Engineer: How does an antibody grip a largely helical surface where greasy methionine and phenylalanine side chains lie beside charged lysines? The target is osmotically inducible protein C from Flavobacteriaceae.

Target sequence: MGAFASCILKNVERFSGMMKFSYTKATIEVNATRLENPPRMEHLIYNVTIYTNDKKLNTDLLKKNIEKFGTIYNTVKLSCAISGTVSVKQHV

Starting antibody Fv: VH: QVQLVQSGAEVKKPGSSVKVSCKASGYTFTSYEMHWVRQAPGQGLEWIGVINPYAGLTAYNQKFKGRATITADKSTSTAYMELSSLRSEDTAVYYCAREDIIYRPSNEIMDVWGQGTLVTVSS VL: QIQLTQSPSSLSASVGDRVTITCSASSSVGDFYWYQQKPGKAPKAWIYKASNLESGVPSRFSGSGSGTDYTLTISSLQPEDFATYYCQQEYGSDYTFGGGTKVEIK

Predicted complex (target, then binder):
Amino acid sequence: MGAFASCILKNVERFSGMMKFSYTKATIEVNATRLENPPRMEHLIYNVTIYTNDKKLNTDLLKKNIEKFGTIYNTVKLSCAISGTVSVKQHV
Amino acid sequence: QVQLVQSGAEVKKPGSSVKVSCKASGYTFTSYEMHWVRQAPGQGLEWIGVINPYAGLTAYNQKFKGRATITADKSTSTAYMELSSLRSEDTAVYYCAREDIIYRPSNEIMDVWGQGTLVTVSS
Amino acid sequence: QIQLTQSPSSLSASVGDRVTITCSASSSVGDFYWYQQKPGKAPKAWIYKASNLESGVPSRFSGSGSGTDYTLTISSLQPEDFATYYCQQEYGSDYTFGGGTKVEIK
Repeated sequence: MGAFASCILKNVERFSGMMKFSYTKATIEVNATRLENPPRMEHLIYNVTIYTNDKKLNTDLLKKNIEKFGTIYNTVKLSCAISGTVSVKQHV
Repeated sequence: QVQLVQSGAEVKKPGSSVKVSCKASGYTFTSYEMHWVRQAPGQGLEWIGVINPYAGLTAYNQKFKGRATITADKSTSTAYMELSSLRSEDTAVYYCAREDIIYRPSNEIMDVWGQGTLVTVSS
Repeated sequence: QIQLTQSPSSLSASVGDRVTITCSASSSVGDFYWYQQKPGKAPKAWIYKASNLESGVPSRFSGSGSGTDYTLTISSLQPEDFATYYCQQEYGSDYTFGGGTKVEIK
């Protein structure tokens, strides 16, 4: 989970340069559902929040870029379902 | 006037490599992603990979990872796809295709395709 | 890798017929697309994000579906609709095409 979260946040920073947006903070929350008998991961849910006043940020495109070029994202999705969100909160 | 012009047909021996070029014109090269897709004779379409050309980021079909290398030269608006360790089953028409990712709204579909490059692998 | 199964692999129909092509995914996909390809030519973008027609696509074409099951429908087949149609899905770096449906007139 730590490597997954770090990979996604690294891609947020990488794509902030490419997509030319600025932000003050990005956070990620990662949750997993487990099955029992036998214990295994079934579904991984991530939620990214970008703290920015940039009204031009296309969060759908950012999510697509993170997932398209995310090495750990594309590795983990081979073994469990992944869903997630990318949302914006204004910096106060 | 958006156009993708690919390099000419090639005949290759098994075990060799091929490098196909795709020159883009009529649009801002670094604002679109470039895909490579192949089609064996009488067969369907098979995705090879994609490049985001302004940072050189790539992603590949797992089937081709280790054999395919996609690059771009921003100064000439040209994308390249190199396939190594060629086999007879690599005989196909190879297409470049740009992905429409420009702003508001973006269709995000491969909207312009090159004319295709026939690569024939035979002993 | 997500597999797309197109049905039928080929069909023959008369001008004016309603034609339906299906595409089933082995698991849920992200975005979904259709392409038209005529013999000897590169594919053309046809329907984006499941149901939206590309510019210049006649209104007799429609797309629908979600999750794993998608359709392309031609409400009244015309002679210029002779082509092979491919579905395509996108999920992260997983891009796959269906096997194609060849539409023959008469």

Analyst: It has to cover nonpolar surface without stranding charges away from water. Structures and binding outcomes alike are computer predictions here, not measurements. Numbering is sequential along each chain; antibody residues carry VH or VL, and unprefixed residues belong to the target.

Engineer: Take VH Glu108Pro/VL Ser93Asp. The CDR-H3 glutamate forms a salt bridge with Lys64, and the CDR-L3 serine hydrogen-bonds to Asn74. What happens?

Analyst: The predicted effect is strongly negative, with no reliable bound arrangement, so the starting design remains the current lead. Proline cannot keep the salt bridge, and aspartate may disturb the pairing with Asn74. Either could be responsible.

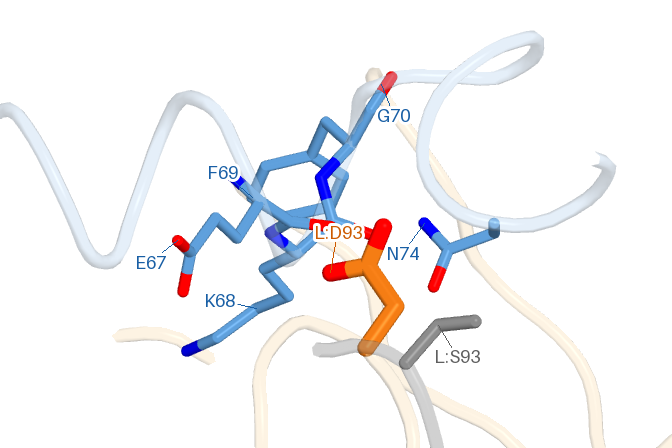
VL Ser93Asp overlaid on the earlier pose, with the old side chain gray, the new one orange and target residues, including Glu67 and Asn74, blue. Dashes in these pictures mark polar contacts in a single prediction; the description keeps to bonds found in a majority of the models.

Engineer: What about VH Asn52Tyr/VL Asp94Phe? The CDR-H2 asparagine rests against Phe69, while the CDR-L3 aspartate grazes Lys77.

Analyst: This mutant is predicted to impair binding severely. Its placement is uncertain, but the aromatic rings may need more room than these positions offer.

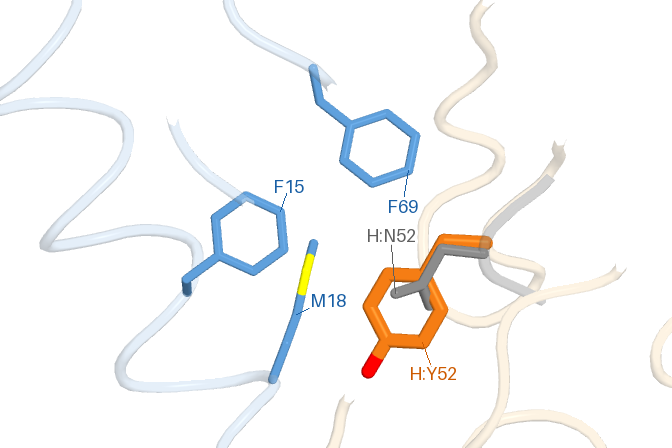
VH Asn52Tyr with target Phe15, Met18 and Phe69.

Engineer: VH Glu99Arg/VL Asp31Ser changes a CDR-H3 salt-bridge partner of Lys68 and a CDR-L1 residue in faint contact with Lys64.

Analyst: The predicted effect is negative, and no dependable complex emerges. Arginine puts a positive charge where an acid meets a lysine, a plausible cause, though the serine may contribute.

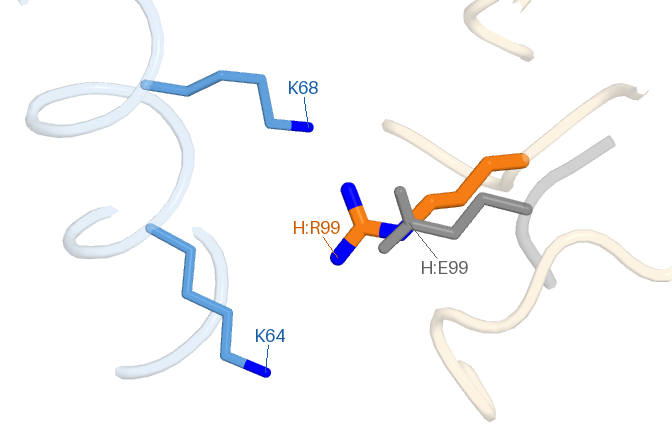
VH Glu99Arg with target Lys64 and Lys68.

Engineer: And VL Tyr91Val/Ser93Glu? In CDR-L3, the tyrosine lies against Lys77, makes a backbone hydrogen bond to it, and bonds to the Ile82 backbone. The serine pairs with Asn74.

Analyst: Together they are predicted to impair binding greatly, leaving the geometry unresolved. Valine may lack the reach for those contacts, and glutamate may fit the serine's place poorly.

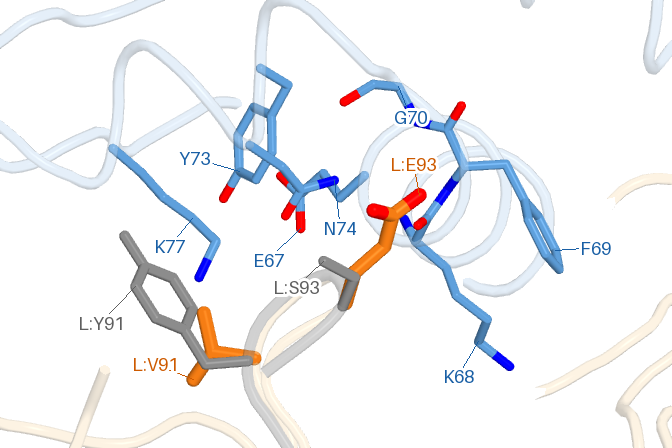
VL Tyr91Val/Ser93Glu overlaid on the earlier pose, with target Tyr73, Asn74 and Lys77.

Engineer: VH Tyr54His/VL Ser93Arg replaces a CDR-H2 ring lying on Met18, plus the same partner of Asn74.

Analyst: The predicted effect is large and negative, without a trustworthy placement. Mutants with either charge at VL position 93 fare badly, suggesting that size or hydrogen-bond geometry matters there.

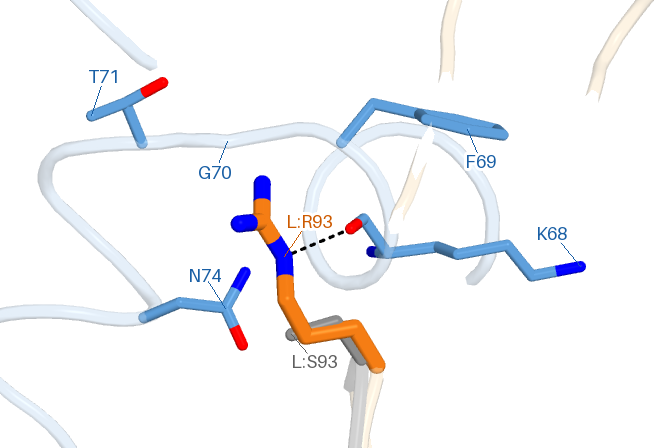
VL Ser93Arg with target Lys68, Phe69 and Asn74.

Engineer: How does VH Glu33Phe/Tyr54Lys/Glu99Ala fare? Both glutamates pair with Lys68, the one in CDR-H1 also contacts Phe69, and the tyrosine covers Met18.

Analyst: It is predicted to impair binding sharply, and its contacts cannot be assigned. Removing both acids may leave Lys68 without a countercharge, but the replacements cannot be judged separately.

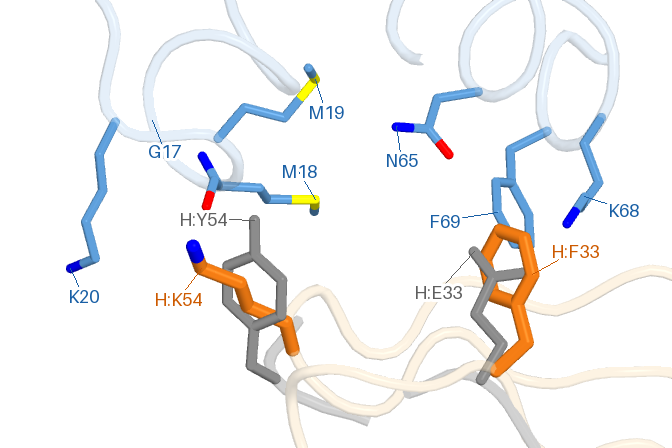
VH Glu33Phe/Tyr54Lys overlaid on the earlier pose, with target Met18, Lys68 and Phe69.

Engineer: Consider VH Ala55Met/VL Ser93His. The CDR-H2 alanine just reaches Met18, and the serine bonds to Asn74.

Analyst: Again the predicted effect is strongly negative, with no settled orientation. That fits a preference for serine at VL position 93, although methionine's bulk could also hurt.

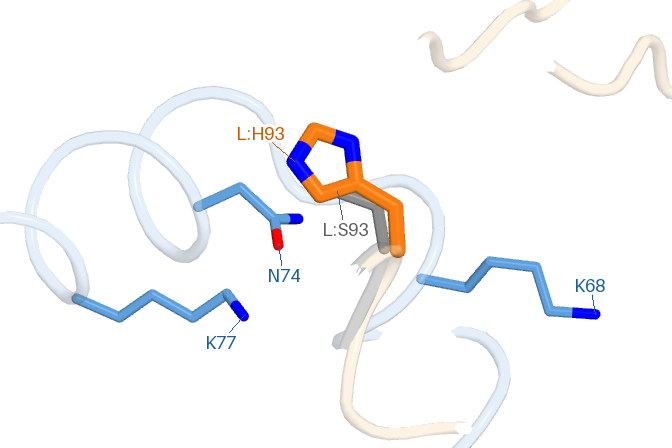
VL Ser93His with target Lys68, Asn74 and Lys77.

Engineer: VL Glu90Asp/Tyr91Glu alters neighbours in CDR-L3. The glutamate leans on Lys64 and pairs with its charge; the tyrosine contacts Lys77 and the Ile82 backbone.

Analyst: This pair is predicted to improve binding and becomes the current lead. VL Asp90 keeps the Lys64 bridge. VL Glu91 loses Ile82 but retains the backbone bond to Lys77, adds a salt bridge to it and hydrogen-bonds to Tyr73. Those gains probably outweigh repulsion from nearby Glu67.

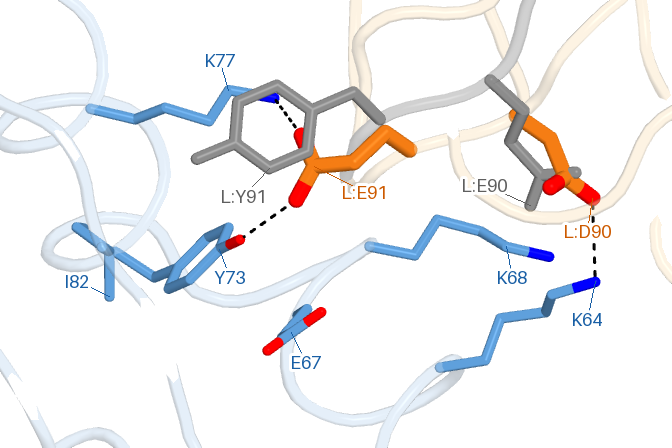
VL Glu90Asp/Tyr91Glu with target Lys64, Glu67, Tyr73 and Lys77.

Engineer: On that background, what of VH Glu33Gln/Asn52Leu/Ile102Tyr? The glutamate meets Lys68 and Phe69, the asparagine meets Met18 and Phe69, and the CDR-H3 isoleucine has no consistent partner.

Analyst: The predicted effect is negative. VH Gln33 reduces the Lys68 salt bridge to a hydrogen bond, VH Leu52 gains Phe15 as VH Leu57 loses it, and VH Tyr102 skims Met18 and Leu61. The added bulk may merely redistribute packing.

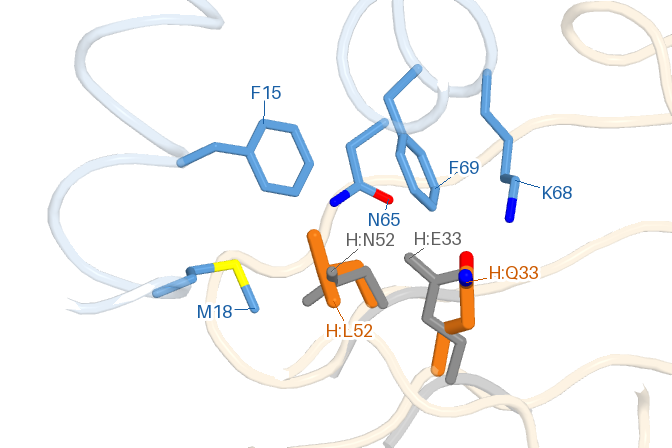
VH Glu33Gln/Asn52Leu with target Phe15, Met18, Lys68 and Phe69.

Engineer: In VH Arg104Glu/VL Asp90Tyr, the CDR-H3 arginine starts out bridging to Asp54, lying against Lys56 and bonding to its backbone. The aspartate bridges to Lys64.

Analyst: The predicted effect is positive, making this the current lead. VH Glu104 rests against Asn58 and hydrogen-bonds to it, while VL Tyr90 only brushes Lys64, which also loses its bond to VL Tyr33. However, VH Ile102 now contacts Met18, and VH Tyr103 bonds to that residue's backbone. A better-seated CDR-H3 may repay the lost salt bridges.

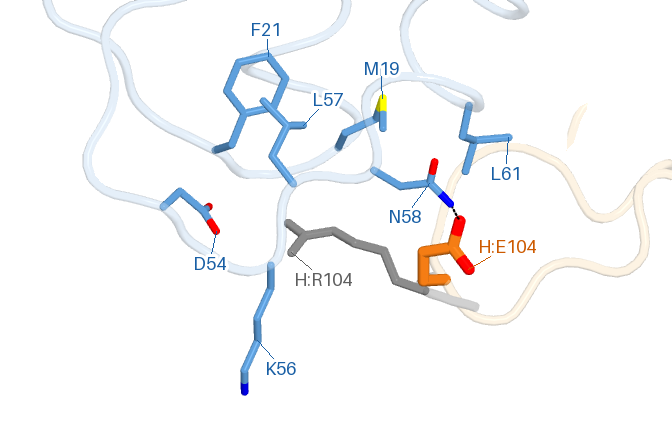
VH Arg104Glu with target Asp54, Lys56 and Asn58.

Engineer: What follows from VH Asn52Tyr/Ser106Gly? The asparagine sits against Met18 and Phe69, and the CDR-H3 serine lightly touches Leu61.

Analyst: The mutant is predicted to impair binding heavily and cannot be placed reliably. Both mutants containing VH Tyr52 behave this way, which suggests crowding, though glycine could also loosen CDR-H3.

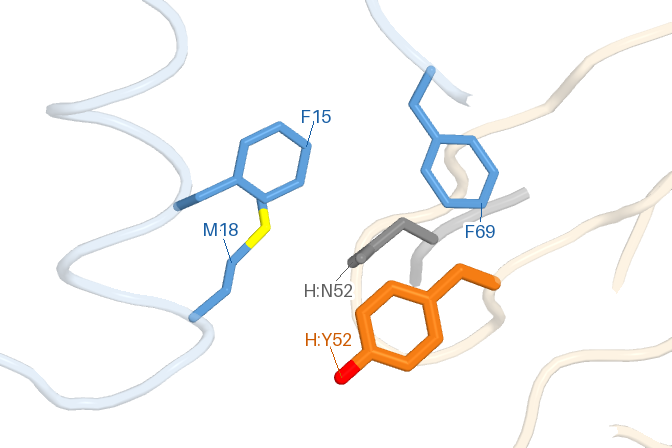
VH Asn52Tyr beside target Phe15, Met18 and Phe69.

Engineer: Next is VH Glu33Phe/Ile102Asp/Met110Leu. The glutamate bridges to Lys68 and touches Phe69, the isoleucine contacts Met18, and the CDR-H3 methionine makes no lasting target contact.

Analyst: It is predicted to improve binding and takes over as the current lead. VH Phe33 nestles among Phe15, Met18, Asn65, Lys68 and Phe69. VH Asp102 grazes Leu61, and VH Leu110 stays off the interface. VH Tyr103 gains a backbone bond to Asn58, while packing is lost between VH Glu104 and Asn58 and between VH Ala59 and Phe69.

The ring plausibly fills a nonpolar hollow. Unlike the earlier mutant with VH Phe33, this one keeps VH Tyr54 and the Lys68 partner VH Glu99, which may explain the difference.

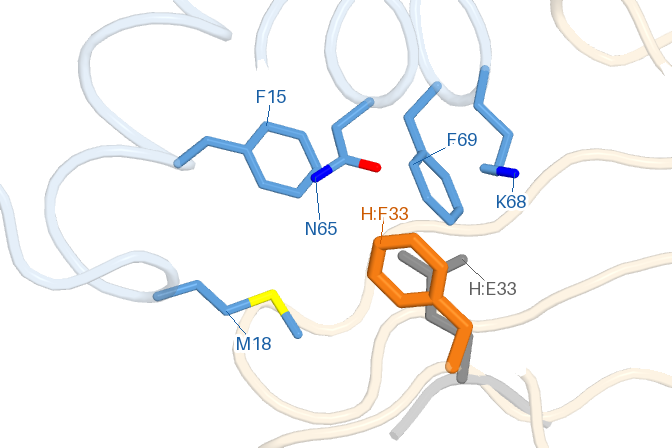
VH Glu33Phe with target Phe15, Met18, Asn65, Lys68 and Phe69.

Engineer: And VH Tyr103Phe/VL Glu91Met? The tyrosine bonds to Asn58 and the Met18 backbone while covering Met19 and Leu61. The glutamate engages Tyr73 and Lys77, close to Glu67.

Analyst: Here the predicted effect is negative. Lacking the hydroxyl, VH Phe103 loses the Met18 bond but keeps its other contacts. VL Met91 still touches Lys77 and keeps its backbone bond, but gives up the salt bridge and Tyr73. Packing apparently cannot replace these polar interactions.

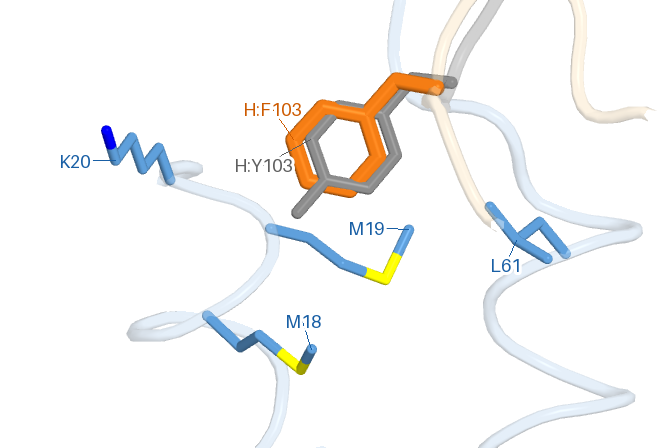
VH Tyr103Phe with target Met18, Met19 and Leu61.

Engineer: VH Asn52Leu/Asp102Tyr/VL Tyr90Asp changes the asparagine against Met18 and Phe69, the aspartate grazing Leu61, and the tyrosine skimming Lys64 and Lys68.

Analyst: This combination is predicted to impair binding severely. VH Leu52 adds Phe15, VH Tyr102 brushes Lys20 and Leu61, and VL Asp90 regains the Lys64 bridge. Despite further gains elsewhere, VH Glu99 loses its Lys68 bridge, VH Tyr103 its Asn58 bond and VH Ser106 its packing against Leu61. The cost may be a displaced CDR-H3.

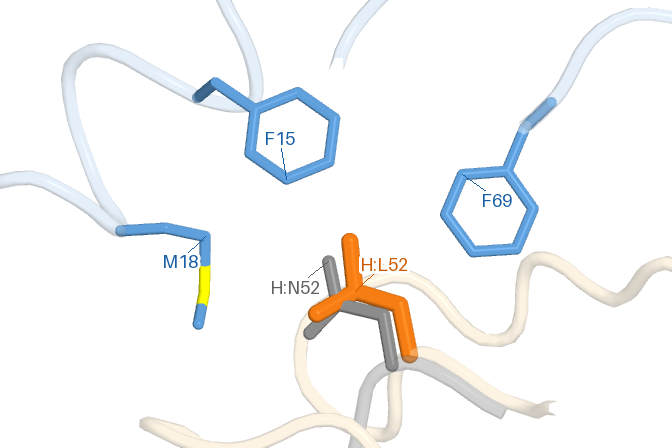
VH Asn52Leu with target Phe15, Met18 and Phe69.

Engineer: What about VH Tyr54Lys/Asp100Glu? The tyrosine covers Gly17 and Met18; the CDR-H3 aspartate has no regular target contact.

Analyst: The predicted effect is negative. VH Lys54 retains only Met18, and VH Glu100 finds no partner. VH Phe33 also loses Met18, and VH Tyr103 its Asn58 bond. A flat ring probably covers this helix better than a flexible, charged chain.

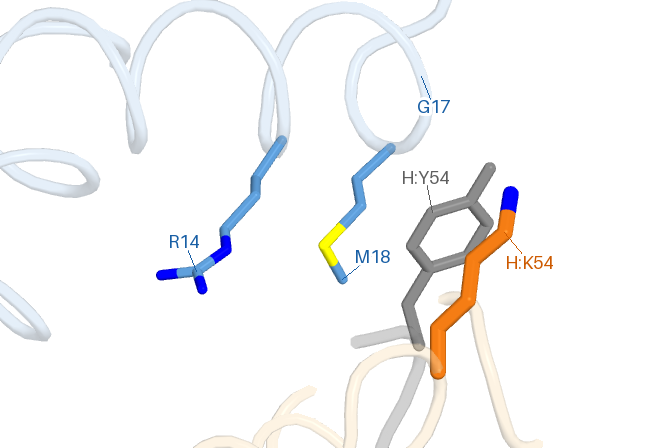
VH Tyr54Lys with target Arg14, Gly17 and Met18.

Engineer: VH Asn52Gly/Thr58Val lies within CDR-H2, where the asparagine contacts Met18 and Phe69 and the threonine just reaches Phe69.

Analyst: The predicted effect is roughly neutral, so the current lead stays. Both new residues only graze Phe69, and VH Phe33 loses Met18. Meanwhile VH Leu57 picks up Met18 and VH Ala59 picks up Phe69, so neighbours seem to compensate for the missing side chain.

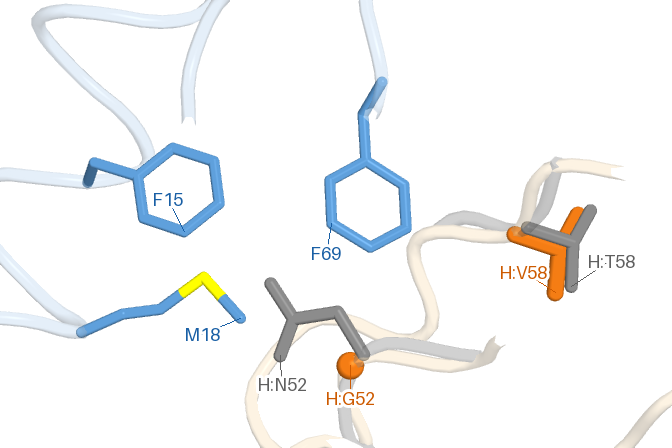
VH Asn52Gly/Thr58Val with target Phe15, Met18 and Phe69.

Engineer: How about VH Thr30Val/Leu57His/VL Tyr95Ile? The CDR-H1 threonine brushes Met18, the CDR-H2 leucine rests on Arg14 and Phe69, and the CDR-L3 tyrosine hydrogen-bonds to Lys68.

Analyst: These replacements are predicted to impair binding greatly, with no credible arrangement to inspect. Isoleucine cannot supply the hydroxyl for Lys68, and polar histidine may suit Phe69 less well than leucine.

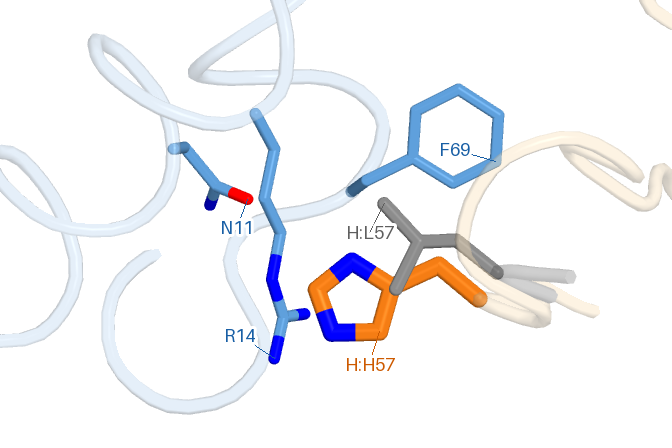
VH Leu57His with target Asn11, Arg14 and Phe69.

Engineer: Which design comes out best overall?

Analyst: The one carrying VH Glu33Phe/Ile102Asp/Arg104Glu/Met110Leu and VL Glu90Tyr/Tyr91Glu. Together these are predicted to improve binding greatly over the start, although confidence in the modelled interface is moderate.

Its sequence: VH: QVQLVQSGAEVKKPGSSVKVSCKASGYTFTSYFMHWVRQAPGQGLEWIGVINPYAGLTAYNQKFKGRATITADKSTSTAYMELSSLRSEDTAVYYCAREDIDYEPSNEILDVWGQGTLVTVSS VL: QIQLTQSPSSLSASVGDRVTITCSASSSVGDFYWYQQKPGKAPKAWIYKASNLESGVPSRFSGSGSGTDYTLTISSLQPEDFATYYCQQYEGSDYTFGGGTKVEIK

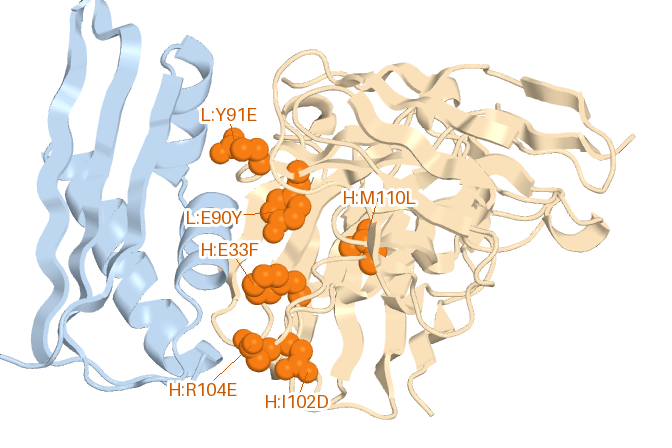
The whole final complex, with the target pale blue, the antibody pale orange and side chains that differ from the start as orange spheres.

Engineer: So what does this target want from a binder?

Analyst: Every mutant combines replacements, so preferences at single positions are inferences. Over Phe15, Met18 and Phe69, the predictions favor aromatic and aliphatic cover: VH Phe33, supported by VH Val50, VH Tyr54 and VH Leu57. VH Tyr103 extends that cover to Met19 and Leu61 while offering a hydroxyl to the Met18 backbone.

They also favor an acid for each interface lysine: VH Glu99 for Lys68, helped by a hydrogen bond from VL Tyr95; VH Glu108 and VL Asp31 for Lys64; and VL Glu91 for Lys77. Small residues suit VH position 52 and VL position 93, where serine pairs with Asn74.

The predictions argue against enlarging those two positions, stripping Lys68 of its partners, or exchanging the interface tyrosines' rings and hydroxyls for side chains that cannot make the same contacts. A new contact appears worthwhile only when the surrounding loops stay well seated.